# Tuning a nanobody against a MoaD/ThiS family protein

The surface in question was a patch of beta strands and adjoining loops, mixing hydrophobic, polar and charged side chains, on a MoaD/ThiS family protein from a Nitrospirota bacterium. All structures and binding outcomes here were computer predictions, not measurements.

Target: MSVIVLIPAVFQNITGYKEKIECSSGSILDIINQLEGAFPGISEKLVEHGNIKKFINIYINDKDIRFLSRQNTVAKDGDIIMIIPAVSEG

Starting nanobody: DVQLVESGGGLVQPGGSLRLSCAASESIISTSAIAWYRQGPGEQRELVAVILRSGHIWYADSVKGRFTISRDNAKNMVYLLMSNLRPEDTAVYYCNRGRSGPWGQGTQVTVSS

Modelled complex:
């Protein structure tokens, strides 16, 4: 048990309505790949060509990964990862 | 090295309300994400609510619409207002900065008629 990923409601249909998913520690991209392995279709909601989509915000605890190393930011044991759709046009 | 201290638990009837408090001896509350967890008898500790420094909030589905997490930076406190309590909310409640320790003693909430 390494990190907890909090899934926003708009993506929970892909995760079988699980609101939180436990993943192994690693980079955000590694964690997204773990999610895709368990819940096919979720990575296309989060990334495009290996980059986090612009309307998706990801926090490790209280730090926005855009001000760290983006998808290469490493989440460590005990971290809470929050995936937040940014304010969208719709 | 900063200890978070939980308080405000107690015995309450179903449908009742309680407000839990999470305090620190320093101003760490205003600079950290704070999470509430609970652990019922014989169960693993489960995440209930999270508030980020930015103000973004997450709730477990089991408590959405009934629990409200908030932060008062002037008082260096985070609160969990629990409304419309049910027997299944009975647990020891803990606050923490993420999942890593140290854990406090927690505060017992018992919902029983």
């Amino acid at each position: 048990m390494s990190v907890i990923v909090l899934i926003p409601a708009v993506f929970q249909n892909i995760t079988g309505y699980k609101e939180k998913i436990e993943c192994s520690s690693g980079s955000i991209l590694d964690i997204i790949n773990q999610l895709e392995g368990a819940f096919p279709g979720i990575s296309e909601k989060l990334v495009e060509h290996g980059n986090i989509k612009k309307f998706i915000n990801i926090y490790i605890n209280d730090k926005d990964i855009r001000f760290l190393s983006r998808q290469n930011t490493v989440a460590k044991d005990g971290d809470i990862i929050m995936i937040i759709p940014a304010v969208s046009e719709g | 090295d900063v200890q978070l201290v939980e308080s405000g638990g107690g015995l309450v009837q179903p449908g009742g309300s309680l407000r839990l408090s999470c305090a620190a001896s320093e101003s760490i509350i205003s600079t950290s994400a704070i999470a509430w967890y609970r652990q019922g008898p014989g169960e693993q500790r489960e995440l209930v609510a999270v508030i980020l420094r930015s103000g973004h909030i997450w709730y477990a589905d089991s408590v959405k619409g009934r629990f409200t997490i908030s932060r008062d930076n002037a008082k260096n406190m985070v609160y969990l207002l629990m409304s419309n309590l049910r027997p299944e909310d009975t647990a020891v409640y803990y606050c923490n900065r993420g999942r890593s320790g140290p854990w406090g003693q927690g505060t017992q909430v018992t919902v029983s008629s």

Numbering runs sequentially along each chain, not by an antibody scheme. Every change was made in the nanobody's binding loops (CDRs), each round building on the best design so far.

## Round 1: A33P/V50I/R99K

One residue changed in each CDR. Their original contacts were unknown, because the starting design could not be placed reliably on the target. The predicted effect was a decrease in binding, and placement stayed uncertain.

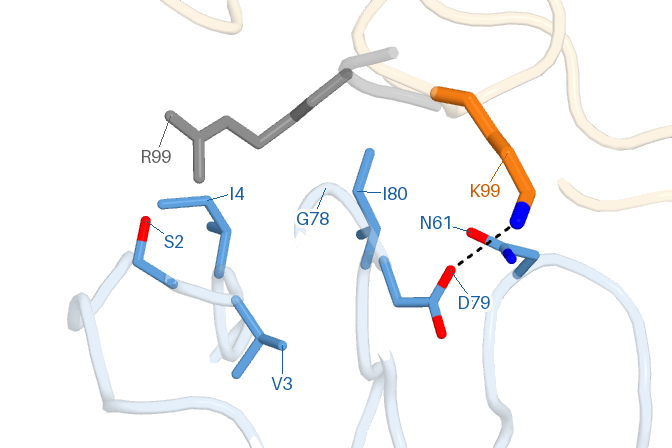
R99K near target S2, I4 and G78, with the old side chain gray, the new orange and target residues blue. These views use one predicted model apiece and draw its polar contacts as dashes; the text counts only contacts that most of the models share.

## Round 2: T31K/L52I

CDR1 gained a positive charge and a CDR2 leucine became its beta-branched isomer. Predicted binding was worse than that of the best design so far, with no trustworthy structure to explain why.

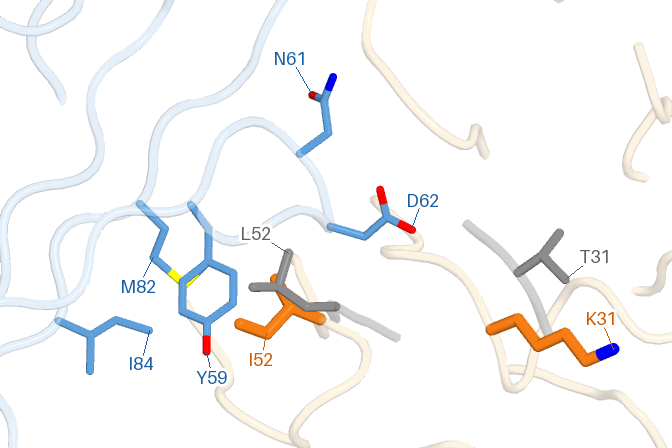
L52I and T31K near target Y59, D62 and M82.

## Round 3: A33D/W58L

An acid entered CDR1, and CDR2 lost a large aromatic. With these in place, modelled binding was about the same. The pose remained unsettled, and the starting design stayed.

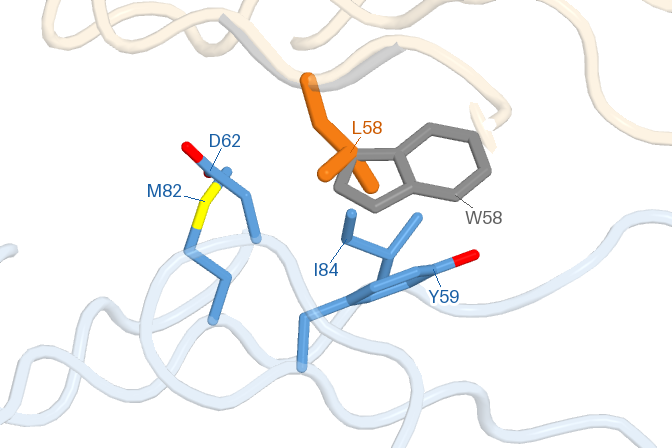
W58L near target Y59, M82 and I84, with the old binder laid onto the new pose.

## Round 4: S54D/R99P

This pair added an acid to CDR2 and replaced a CDR3 arginine with rigid proline. The computed result was a drop in binding, again without dependable contacts.

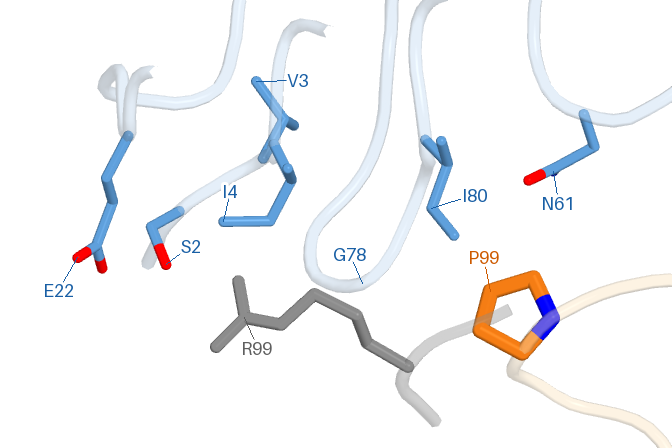
R99P near target S2, I4 and E22.

## Round 5: A35P/W58H/S100G

Proline entered CDR1, a smaller ring CDR2 and glycine CDR3. Binding was predicted to be worse than the starting design's. Proline may have strained the fold, but no reliable pose supported an explanation.

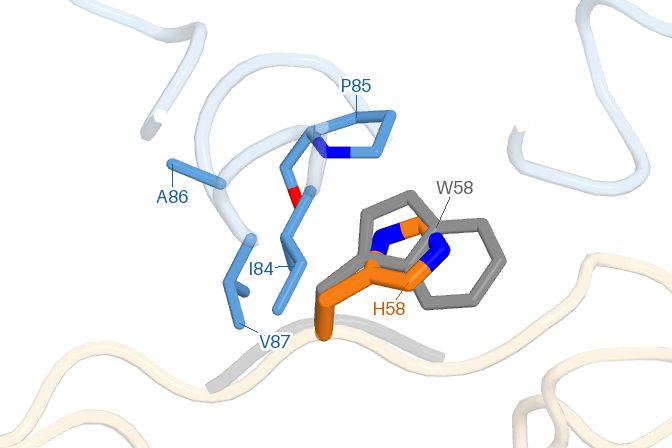
W58H near target I84, P85 and V87, with the old binder laid onto the new pose.

## Round 6: A33H

A CDR1 methyl group became an imidazole ring. With histidine there, expected binding was about the same, and the nanobody still had no clear placement. The change was not kept.

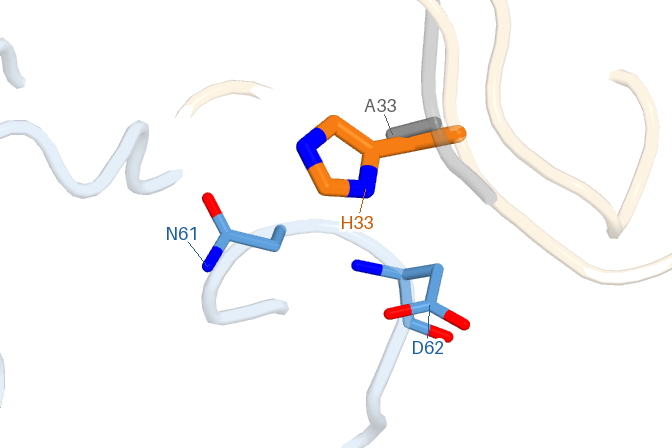
A33H near target N61 and D62.

## Round 7: I34M/H56F

CDR1 took a flexible methionine and CDR2 a nonpolar ring. Predicted binding decreased, for reasons the uncertain structure could not reveal.

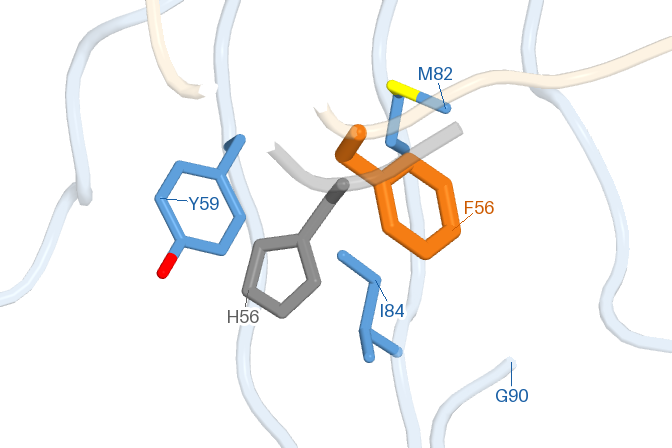
H56F near target Y59, M82 and I84.

## Round 8: R53S

A long, charged CDR2 arginine, its partners unknown, became a small serine. Predicted binding was far better than that of the best design so far, and the change was kept.

The nanobody now adopted a well-defined pose, with S53 hydrogen-bonding to target D62 through both backbone and side chain. Arginine might seem the natural partner for an aspartate, but it was probably too bulky here. Serine likely let the loop approach closely while offering a hydroxyl to the carboxylate.

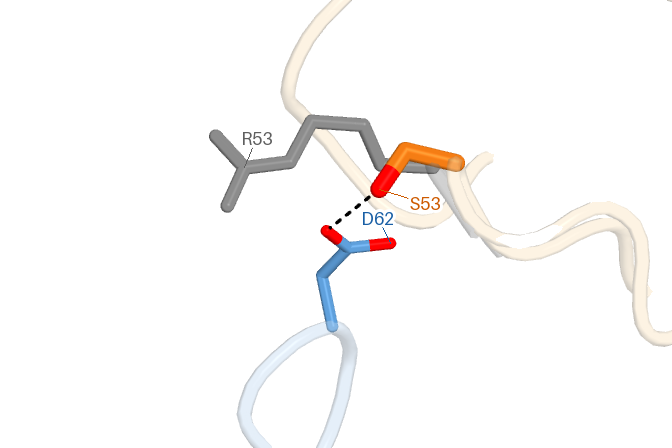
R53S beside target D62.

## Round 9: S32P/R99K

In CDR1, S32 had grazed target D62. In CDR3, R99 had hydrogen-bonded to target S2, rested against target I4 and G78, and shared a backbone hydrogen bond with the latter. With both replaced, modelled binding was far weaker.

The defined pose was lost. Proline may have distorted CDR1 near target D62, though this round could not separate the changes.

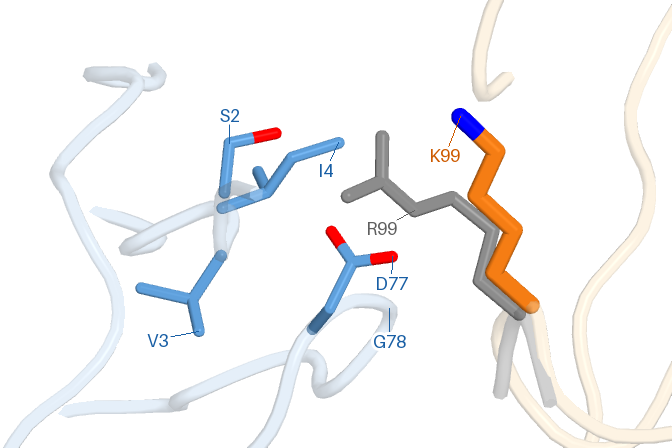
R99K near target S2, I4 and G78, with the variant laid onto the earlier design's pose.

## Round 10: Y59G/R99K

The nanobody's Y59, in CDR2, had only brushed target E19, while R99 had the contacts just described. The prediction showed essentially no change in binding, and neither was kept.

G59 still brushed target E19, and K99 lightly touched target N61, G78 and D79. Lysine thus seemed tolerable, pointing to proline as the likelier problem in round 9.

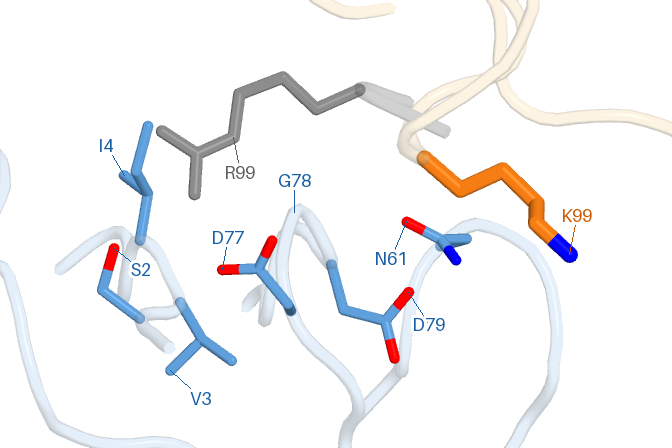
R99K near target N61, G78 and D79.

## Round 11: G98N/S100N

In CDR3, G98 had skimmed target N61, G78 and I80, and S100 had skimmed target G78. Predicted binding was better than that of the best design so far, so both changes were carried forward.

N98 made no lasting contact, but N100 hydrogen-bonded to the backbone of target D77. Its longer amide may have reached where serine could not, outweighing the loss of R99's backbone bond to target G78.

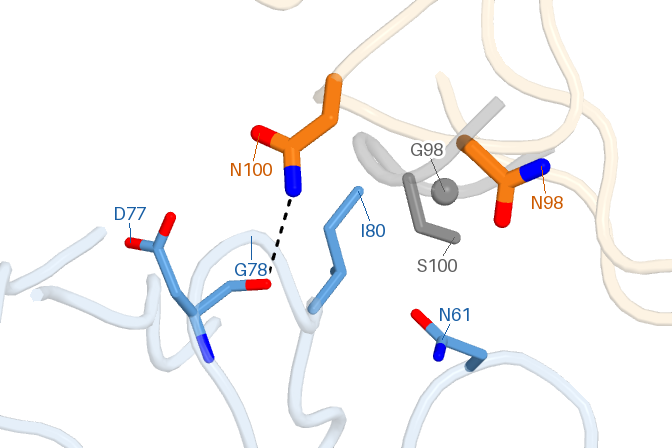
S100N and G98N near target N61, D77 and G78.

## Round 12: S32R/L52P/W58R

S32 had lightly touched target D62. In CDR2, L52 had lain against target Y59 and M82, and W58 against target L6, E19 and K20. With all three changed, computed binding was far weaker.

No reliable pose survived. Trading two hydrophobic contact residues for proline and a charge probably disrupted packing, although R32 could also have contributed.

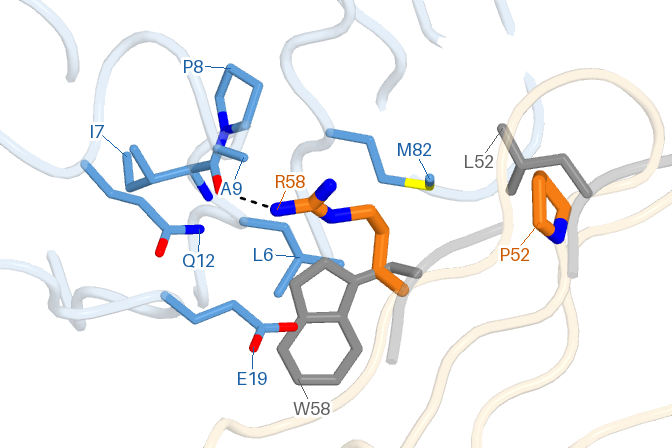
W58R and L52P with target L6, E19 and M82.

## Round 13: T31N/A33H

In CDR1, T31 had grazed target D62, while A33 had packed against target N61 and D62, its backbone hydrogen-bonding to the latter. The predicted effect was an increase in binding, and both changes stayed.

The new residues kept those contacts, and the nanobody's framework L47 now met target L6. Histidine may have filled the space better, though N31's share was unknown. A33H alone had made no predicted difference in round 6, perhaps because it needed an established pose.

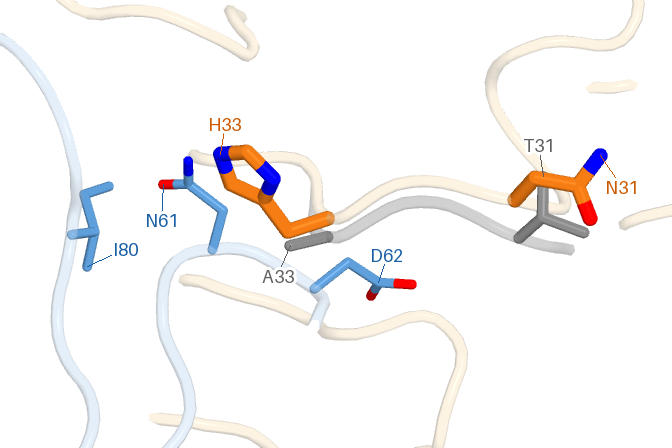
A33H and T31N near target N61, D62 and I80.

## Round 14: N98D/R99V

By now N98 brushed target G78, while R99 hydrogen-bonded to target S2's backbone and side chain and lay against target I4 and G78. After the changes, predicted binding was far worse than that of the best design so far.

D98 had no stable contact, V99 retained only target G78, and N100 lost its bond to target D77. Valine lacks arginine's reach and hydrogen-bond donors, and the acidic target loop may have repelled aspartate.

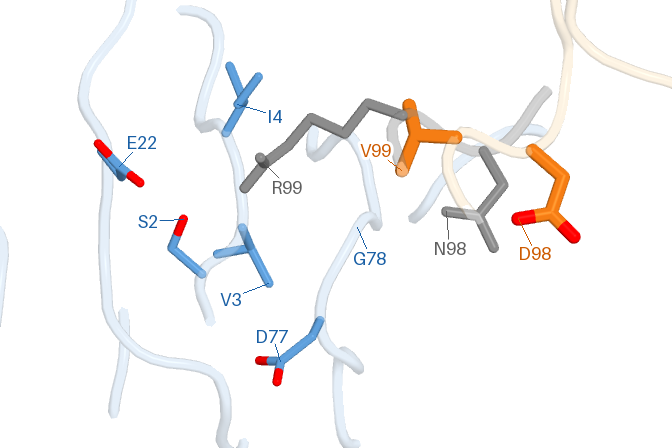
R99V and N98D near target S2, I4, D77 and G78.

## Round 15: S53G/W58D

S53 had hydrogen-bonded to target D62, and W58 had covered target L6, E19 and K20. With glycine and aspartate in place, modelled binding was far weaker.

Placement became uncertain again. Plausible causes included the missing hydroxyl, the lost aromatic surface and a new acid near target E19.

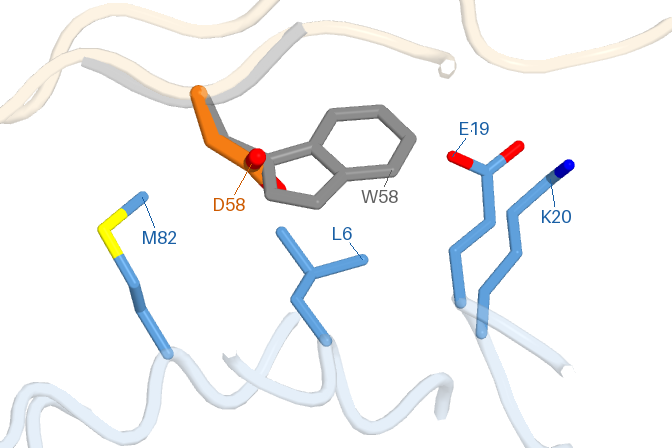
W58D near target L6, E19 and K20, with the variant laid onto the earlier design's pose.

## Round 16: N31V/N98K

N31 and N98 had made glancing contact with target D62 and G78, respectively. The computed effect was a decrease in binding.

V31 still grazed target D62, K98 brushed target D77 and G78, and N100 gained packing against target G78. These contacts did not explain the decline.

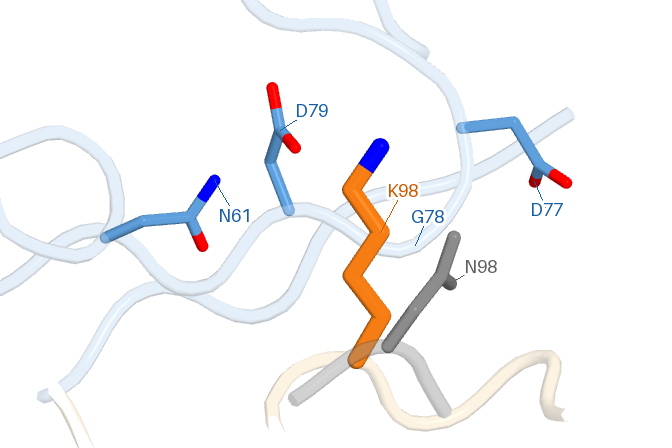
N98K near target D77, G78 and D79.

## Round 17: I29F/H56I/G101S

H56 in CDR2 had rested on target Y59 and I84, while I29 in CDR1 and G101 in CDR3 had no persistent target contacts. Predicted binding was better than that of the best design so far, and all three changes were kept.

I56 retained the same partners, perhaps suiting their hydrophobic surfaces better, while F29 and S101 stayed unengaged. The nanobody's E46 gained a salt bridge to target K20, and its L47 a backbone hydrogen bond to that lysine. N98 replaced R99 in packing against target G78. No single change could take the credit.

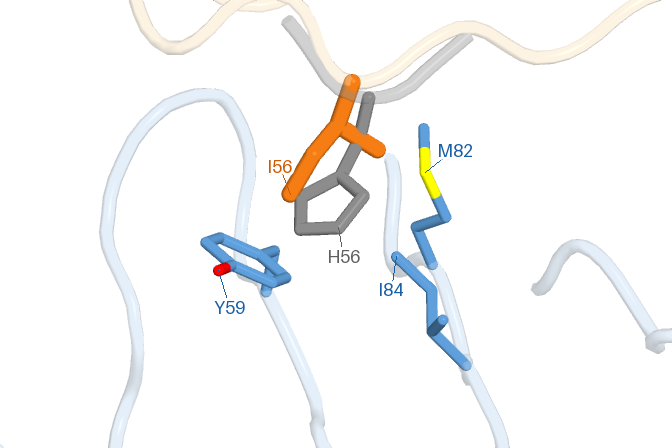
H56I near target Y59, M82 and I84.

## What this target wants from a binder

The best design overall came from round 17 and carried I29F/T31N/A33H/R53S/H56I/G98N/S100N/G101S. It had a confidently modelled interface and far better predicted binding than the start.

Final nanobody: DVQLVESGGGLVQPGGSLRLSCAASESIFSNSHIAWYRQGPGEQRELVAVILSSGIIWYADSVKGRFTISRDNAKNMVYLLMSNLRPEDTAVYYCNRNRNSPWGQGTQVTVSS

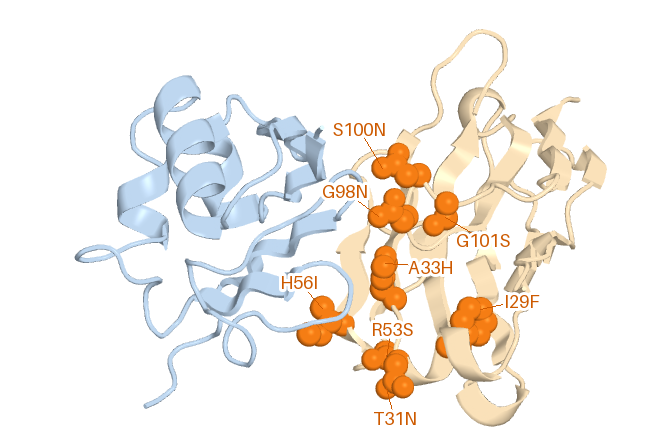
The final complex, with the target pale blue, the binder pale orange and side chains that differ from the start as orange spheres.

The predictions favored a small hydrogen-bonding residue at nanobody position 53, facing target D62, the only gain traced to a single change. H33 engaged the same target loop.

Across the strands, they favored hydrophobic side chains: nanobody L47, V50, L52, I56 and W58 together covered target L6, Y59, I80, M82 and I84. Around that patch, they favored polar partners. A long, positive residue suited nanobody position 99, where arginine reached target S2 and ultimately formed a salt bridge with target E22. Nanobody N100 bonded to target D77's backbone, and framework E46 paired with target K20.

The predictions argued against prolines in these loops, charged replacements for W58, and an acid at 98 combined with a short hydrophobic residue at 99, although each warning came from changes made together.